The target is an FeS cluster biogenesis domain-containing protein from Ligilactobacillus.

Target sequence: MELKITDEAQAKLRPYFEDHKAVVLLDFDDGVGYRPEEAISCTLNQEFRLLVVRKDSDYHEYNAKLSTILGDFYYKDYSKSFMDEEMTIAVNSYQQLTLKGKYRGELTPALNVLDLRTE

Starting nanobody, numbered sequentially rather than by an antibody scheme: EVQLLESGGGEVQPGGSLRLSCAASGFIISKPVQSWYRQAPGKQREWVSTILISGIIVYAESVKGRFTISRDNAKNTLYLQMSSLRAEDTAVYYCAAYMRGFRADPPRPRGSKSYWGQGTLVTVKP

The two are predicted to dock like this:
């Protein structure tokens, strides 16, 4: 699998990768994984998001990685069934990050970044 | 305490079938994500199949069309029906459950808890 990041998206994400005490997770929001303490409804979003966590935190579920020009994105291995072999992180006209697959098209229209490093 | 116990492994001829079971014991407050993994001798552990909390089922490409994952909620048991078995399917098969952590006092909200069985050996004779 390959994850490309456009120049605009790289600019938005680079600060997180420059923090060598941080790990970036590509999280399929399925109720499993590193989550804040907020209550979770019975309805799962089942969409991708980015989580920025400390290297010393417990993210063992994210047991696979995608290497990119910025660095590694860790993901839950079974969530690859919702990805394409080629994907791109880009910026839309609203300045929001997006995730697109070459074959599936838009995987998430707003790729939210949750900065959880203070936990 | 949650415990997972696999069973149903054994020796089988190529083209044969086996059904693996993973019985869960202990209390589970939330629905888990449940998976099968396998590890052949001298190889890294390989993901096989998963049932998501939503009930959506996903398979690794190497087993799609030959393996079927299912769950009997009344028996709290996960199954892997394997058919058209090949020599490369020889491995120790593990079930795993990923559950959302409890809100306990004090809360421990980060990550889900993962549980693994001890494995069951499947040997497909050459």

All structures and binding effects described here are inferred by computation, not observed in experiments.

The first mutant combines R to H at position 110 with S to R at position 114, both in CDR3, and is predicted to bind more weakly than the starting design. Originally, binder R110 only grazes target Y34 and R35, while S114 hydrogen-bonds to target H60 and rests against it. The mutant cannot be placed reliably on the target. Arginine may be too long for the spot beside H60, but the two effects cannot be separated. The starting nanobody remains the working design.

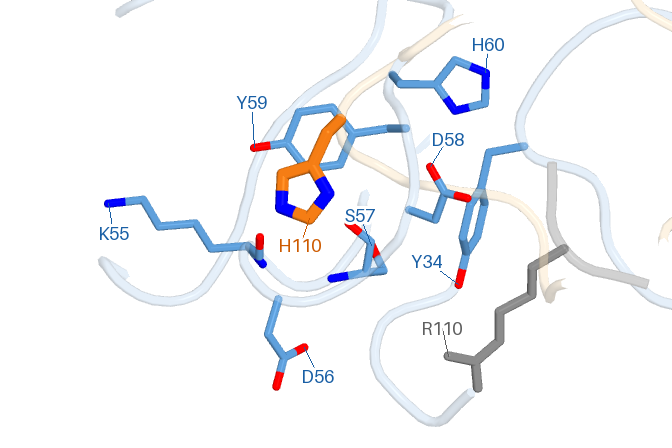
R to H at position 110 near target Y34 and D58, with the old side chain gray, the new one orange and target residues blue. Here and below, any dashes link polar atoms that lie close in one sampled model; the discussion ignores those that don't recur across predictions.

I to W at position 56, in CDR2, is disfavored by the calculation. The isoleucine makes only glancing contact with target Q46 and F82, and the tryptophan mutant has no dependable bound structure. A light contact evidently need not mean that there is room for a large, rigid ring.

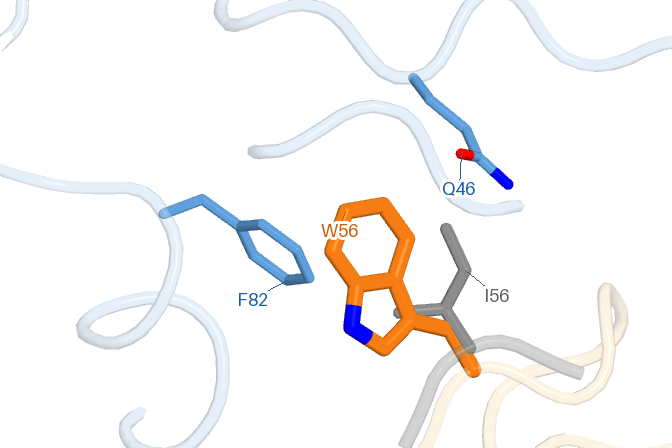
I to W at position 56, beside target Q46 and F82.

With V to Q at position 58, also in CDR2, the design is inferior by the score. The valine lies against S81 and F82 in a helical part of the target. The glutamine mutant's placement is uncertain, but a longer, polar side chain is plausibly a poor replacement for a compact hydrophobic one next to phenylalanine.

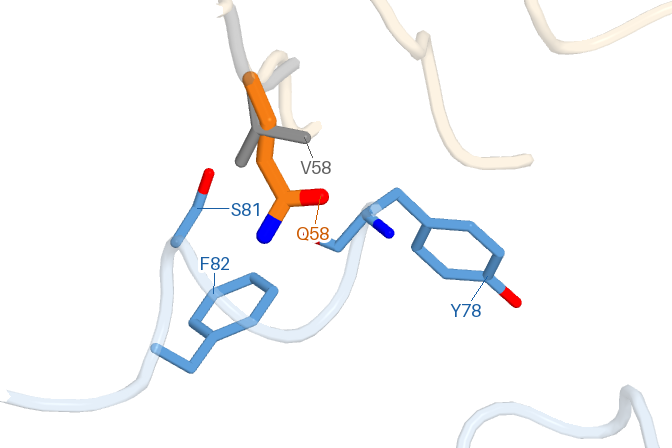
V to Q at position 58, with target Y78, S81 and F82.

The CDR3 substitution S to T at position 112 is predicted to weaken binding. The serine touches target V32, shares a backbone hydrogen bond with target G33 and hydrogen-bonds to target E61. Threonine keeps the hydroxyl, yet yields no trustworthy model of the complex. Its extra methyl group may crowd a place where the two backbones run close together.

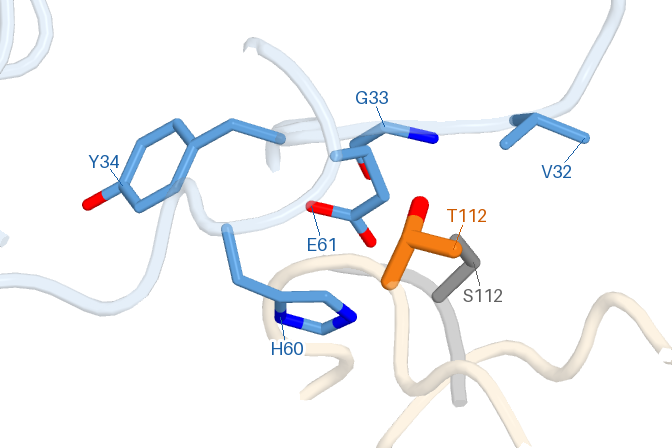
S to T at position 112, among target V32, G33 and E61.

P to V at position 109, in CDR3, is predicted to bind more tightly. Where the proline only brushes target R35 and E37, the valine settles against target Y34 and E119. Its branched hydrocarbon suits the tyrosine ring, and removing proline's backbone constraint may help the loop reach this surface. This mutant becomes the working design.

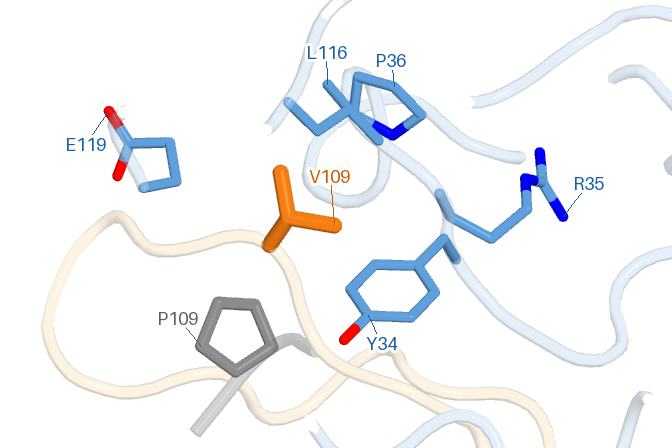
P to V at position 109, with target Y34, R35, L116 and E119.

V to A at position 58 is strongly disfavored by the calculation. No reliable complex emerges, but alanine lacks the methyl branches with which valine can reach target S81 and F82. Together with the glutamine result, this suggests that the position needs both nonpolar character and enough volume to fill the gap. V58 stays.

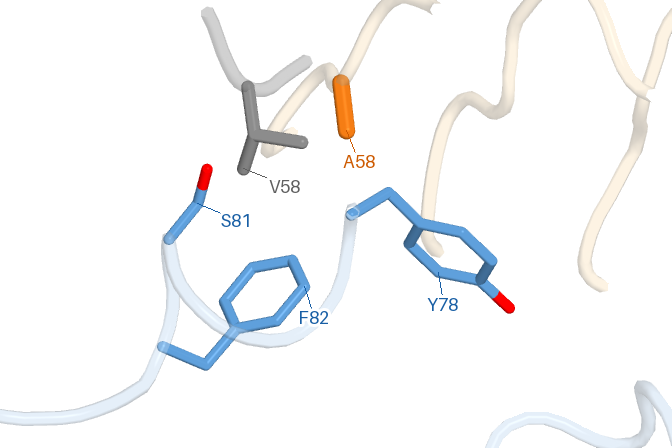
V to A at position 58, next to target Y78, S81 and F82.

The next mutant pairs R to K at position 100 with S to R at position 112, and is far inferior by the score. In the working design, binder R100 leans on target G31, and S112 holds its contacts with target V32, G33 and E61. The mutant's contacts cannot be assigned with confidence. Lysine preserves the charge at 100, so the bulky arginine in serine's close-fitting site is the more natural suspect, although neither substitution is tested alone. Both are dropped.

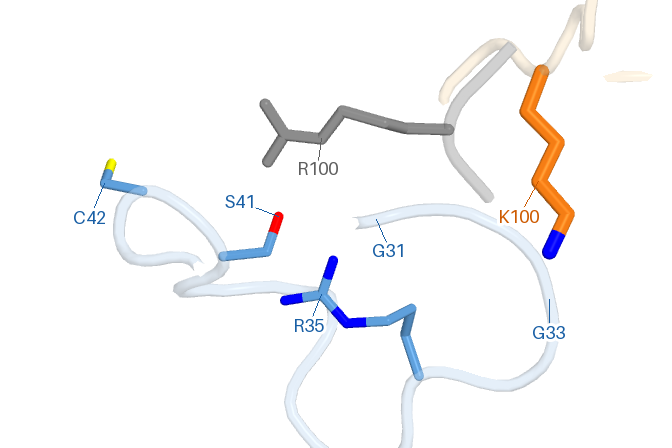
R to K at position 100, near target G31, G33 and R35.

T to M at position 50, in CDR2, is predicted to bind much more weakly. The threonine sits against target Y78, a helix residue that also meets binder W47 and L52. The calculation finds no convincing placement for the mutant. A long methionine may fail to fit where a short side chain already reaches the ring, and T50 is retained.

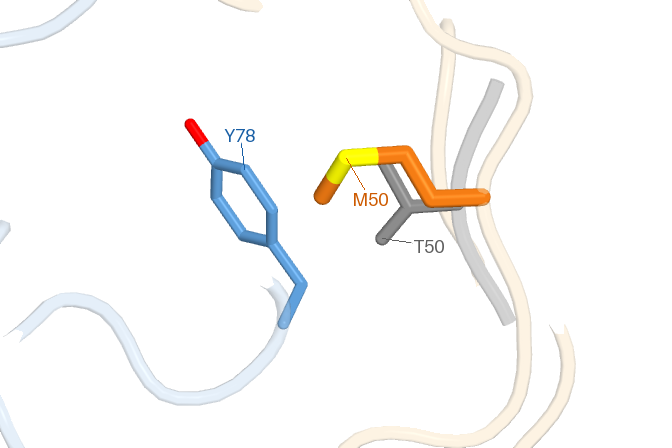
T to M at position 50, beside target Y78.

Combining I to Q at position 56 with G to R at position 111 gives a mutant that is superior by the score. Binder I56 lies against target F82 in the working design, and glutamine keeps that contact while adding a hydrogen bond to target Q46. In CDR3, G111 scarcely reaches target G33, D58 and E61. Arginine there lies along target Y34 and D58, hydrogen-bonds to the D58 backbone and forms salt bridges with D58 and E61, bringing a positive charge to an acidic loop.

Elsewhere, binder L52 gains contact with target D30, and binder R110 forms a backbone hydrogen bond with target R35. This comparison alone cannot divide the credit between the substitutions. Both join V109 in the working design.

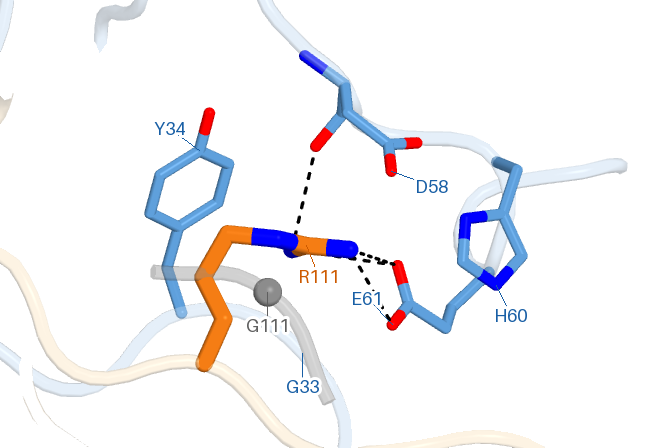
G to R at position 111, with target Y34, D58 and E61.

P to S at position 107, in CDR3, is disfavored by the calculation. The proline rests on target E119, whereas the serine finds no lasting partner, and the contact between binder L52 and target D30 also disappears. Proline may both supply a contact surface and stiffen the loop, which a flexible serine would do less well.

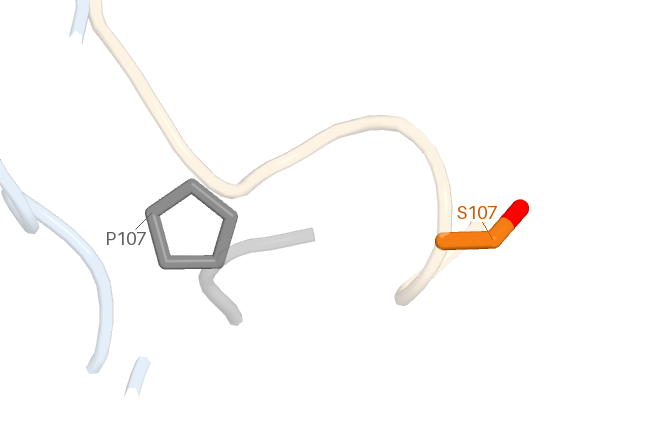
P to S at position 107, with no target residue near enough to be drawn.

R to Y at position 103, also in CDR3, leaves predicted binding about the same. Although R103 forms a salt bridge with target E37 in the starting model, it has no persistent contact in the working design, and neither does the tyrosine. That probably explains why so different a side chain is tolerated. The working design keeps R103.

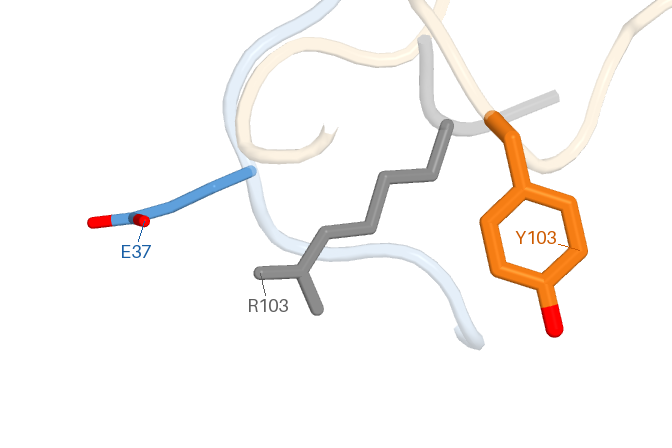
R to Y at position 103, with target E37.

S to T at position 114 is predicted to bind much more tightly. The serine in the working design offers target H60 only a hydrogen bond. Threonine preserves the bond and also presses against the histidine, presumably helped by its added methyl group. Binder P106 gains contact with target T118, while R111 loses its salt bridge to target D58. These modest shifts do not fully explain the size of the gain. T114 is carried forward.

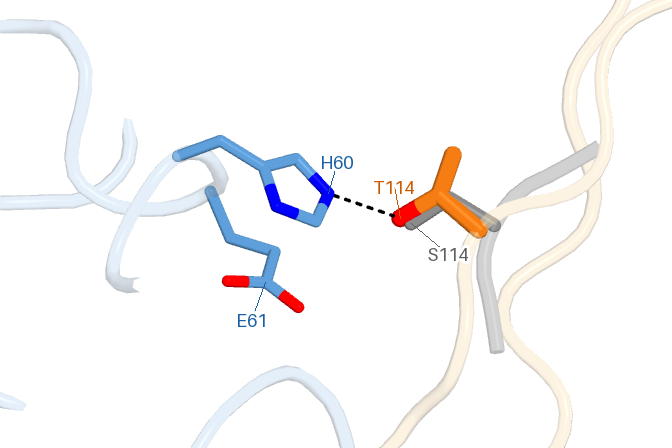
S to T at position 114, beside target H60 and E61.

P to S at position 107, now made with T114 present, is again inferior by the score. Here the proline only skims target E119, and the serine holds no stable contact. Its neighbors change more: binder A104 leaves target Y34, D105 loses its salt bridge with target R54, and P106 leaves target T118. New contact between V109 and target R35, and a salt bridge from R110 to target E38, apparently do not compensate. The pattern suggests that P107 matters mainly for the shape of the loop.

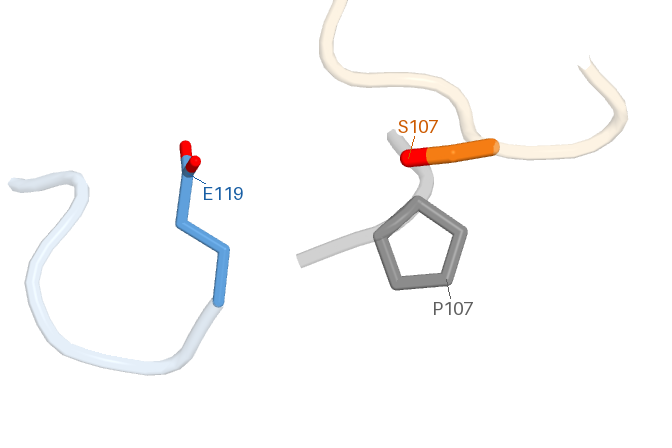
P to S at position 107, near target E119.

The calculation disfavors R to L at position 111. Leucine still lies against target Y34 and D58 and also touches G33, but it gives up arginine's hydrogen bonds to Y34 and the D58 backbone, along with the salt bridge to target E61. Nearby, binder T114 gains a hydrogen bond to E61 but no longer packs against target H60. Filling the space seems insufficient without arginine's charged, hydrogen-bonding tip, and R111 stays.

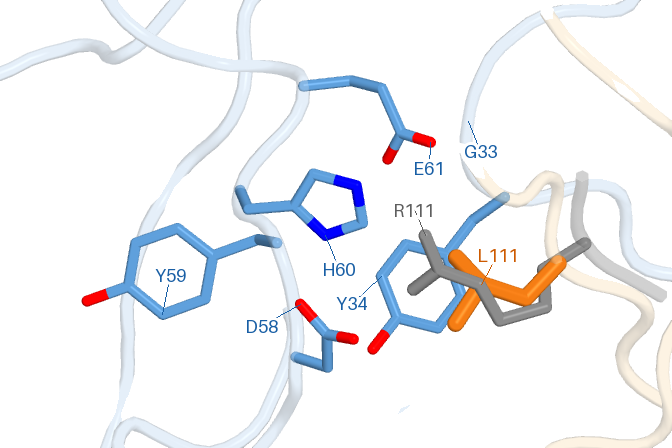
R to L at position 111, among target G33, Y34, D58 and E61.

Q to V at position 56 is roughly equivalent by the score. Valine maintains contact with target F82 and loses the hydrogen bond to target Q46. In CDR3, binder R108 gains a salt bridge with target E38 and contact with E119, and R110 meets target I40. The Q46 bond therefore looks dispensable, unless these gains mask its loss, which hints that R111 supplied more of the earlier paired improvement. The working design retains Q56.

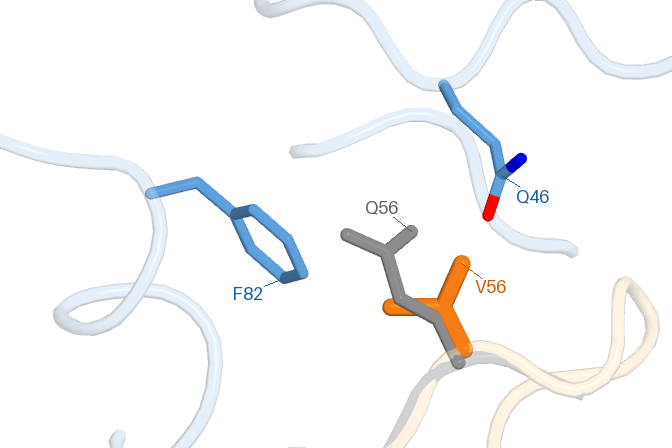
Q to V at position 56, beside target Q46 and F82.

P to N at position 107 is predicted to bind more weakly and is not kept. Proline's faint contact with target E119 gives way to no consistent contact for asparagine. Binder V109 picks up E119, but A104, D105 and P106 lose their respective target partners Y34, R54 and T118. Serine causes the same losses in this working design, supporting the inference that proline positions the residues just before it.

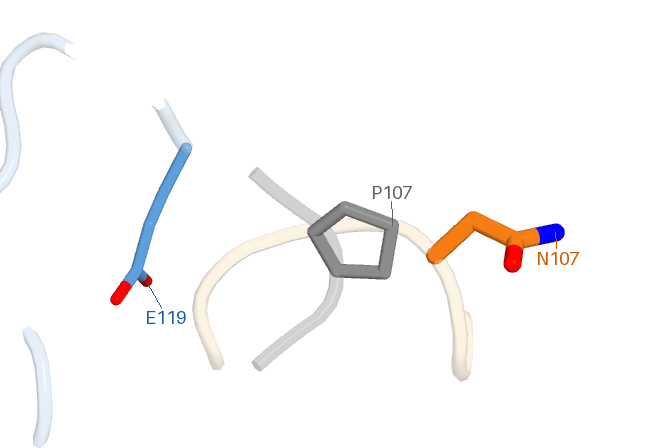
P to N at position 107, near target E119.

The best design overall carries I to Q at position 56, P to V at position 109, G to R at position 111 and S to T at position 114. It is predicted to bind much more tightly than the starting nanobody, and its interface is modelled with confidence.

Final sequence: EVQLLESGGGEVQPGGSLRLSCAASGFIISKPVQSWYRQAPGKQREWVSTILISGQIVYAESVKGRFTISRDNAKNTLYLQMSSLRAEDTAVYYCAAYMRGFRADPPRVRRSKTYWGQGTLVTVKP

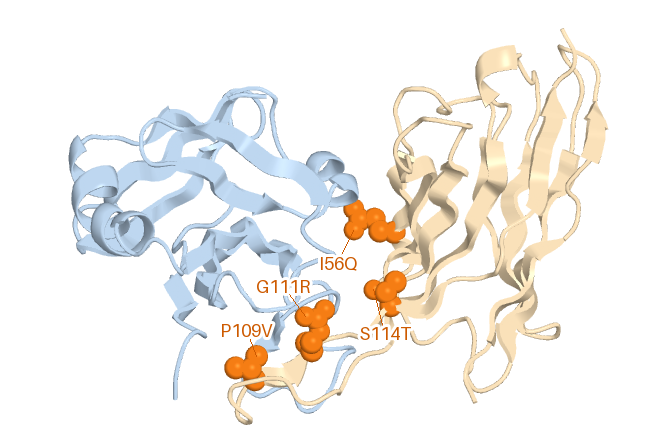
The whole final complex, with the target pale blue, the binder pale orange and the side chains that differ from the start as orange spheres.

On the target's helical surface at D77, Y78, S81 and F82, the predictions favor a close fit by modest side chains: a short threonine at binder position 50 and a branched, nonpolar valine at 58. Binder Y37, W47 and L52 also line this surface, though they are never varied. Position 56 accepts glutamine or valine against target F82.

Along target V32 to R35 and D58 to E61, the predictions favor a CDR3 with valine at 109 against Y34, arginine at 111 reaching the acidic loop, a small serine at 112 where the backbones meet, and threonine at 114 to both bond with and pack against H60. Proline is preferred at 107, probably for loop shape, while 103 tolerates arginine or tyrosine. The calculations argue against extra bulk at 50 or 112, tryptophan at 56, a smaller or polar residue at 58, serine or asparagine at 107, and leucine in place of the charge at 111.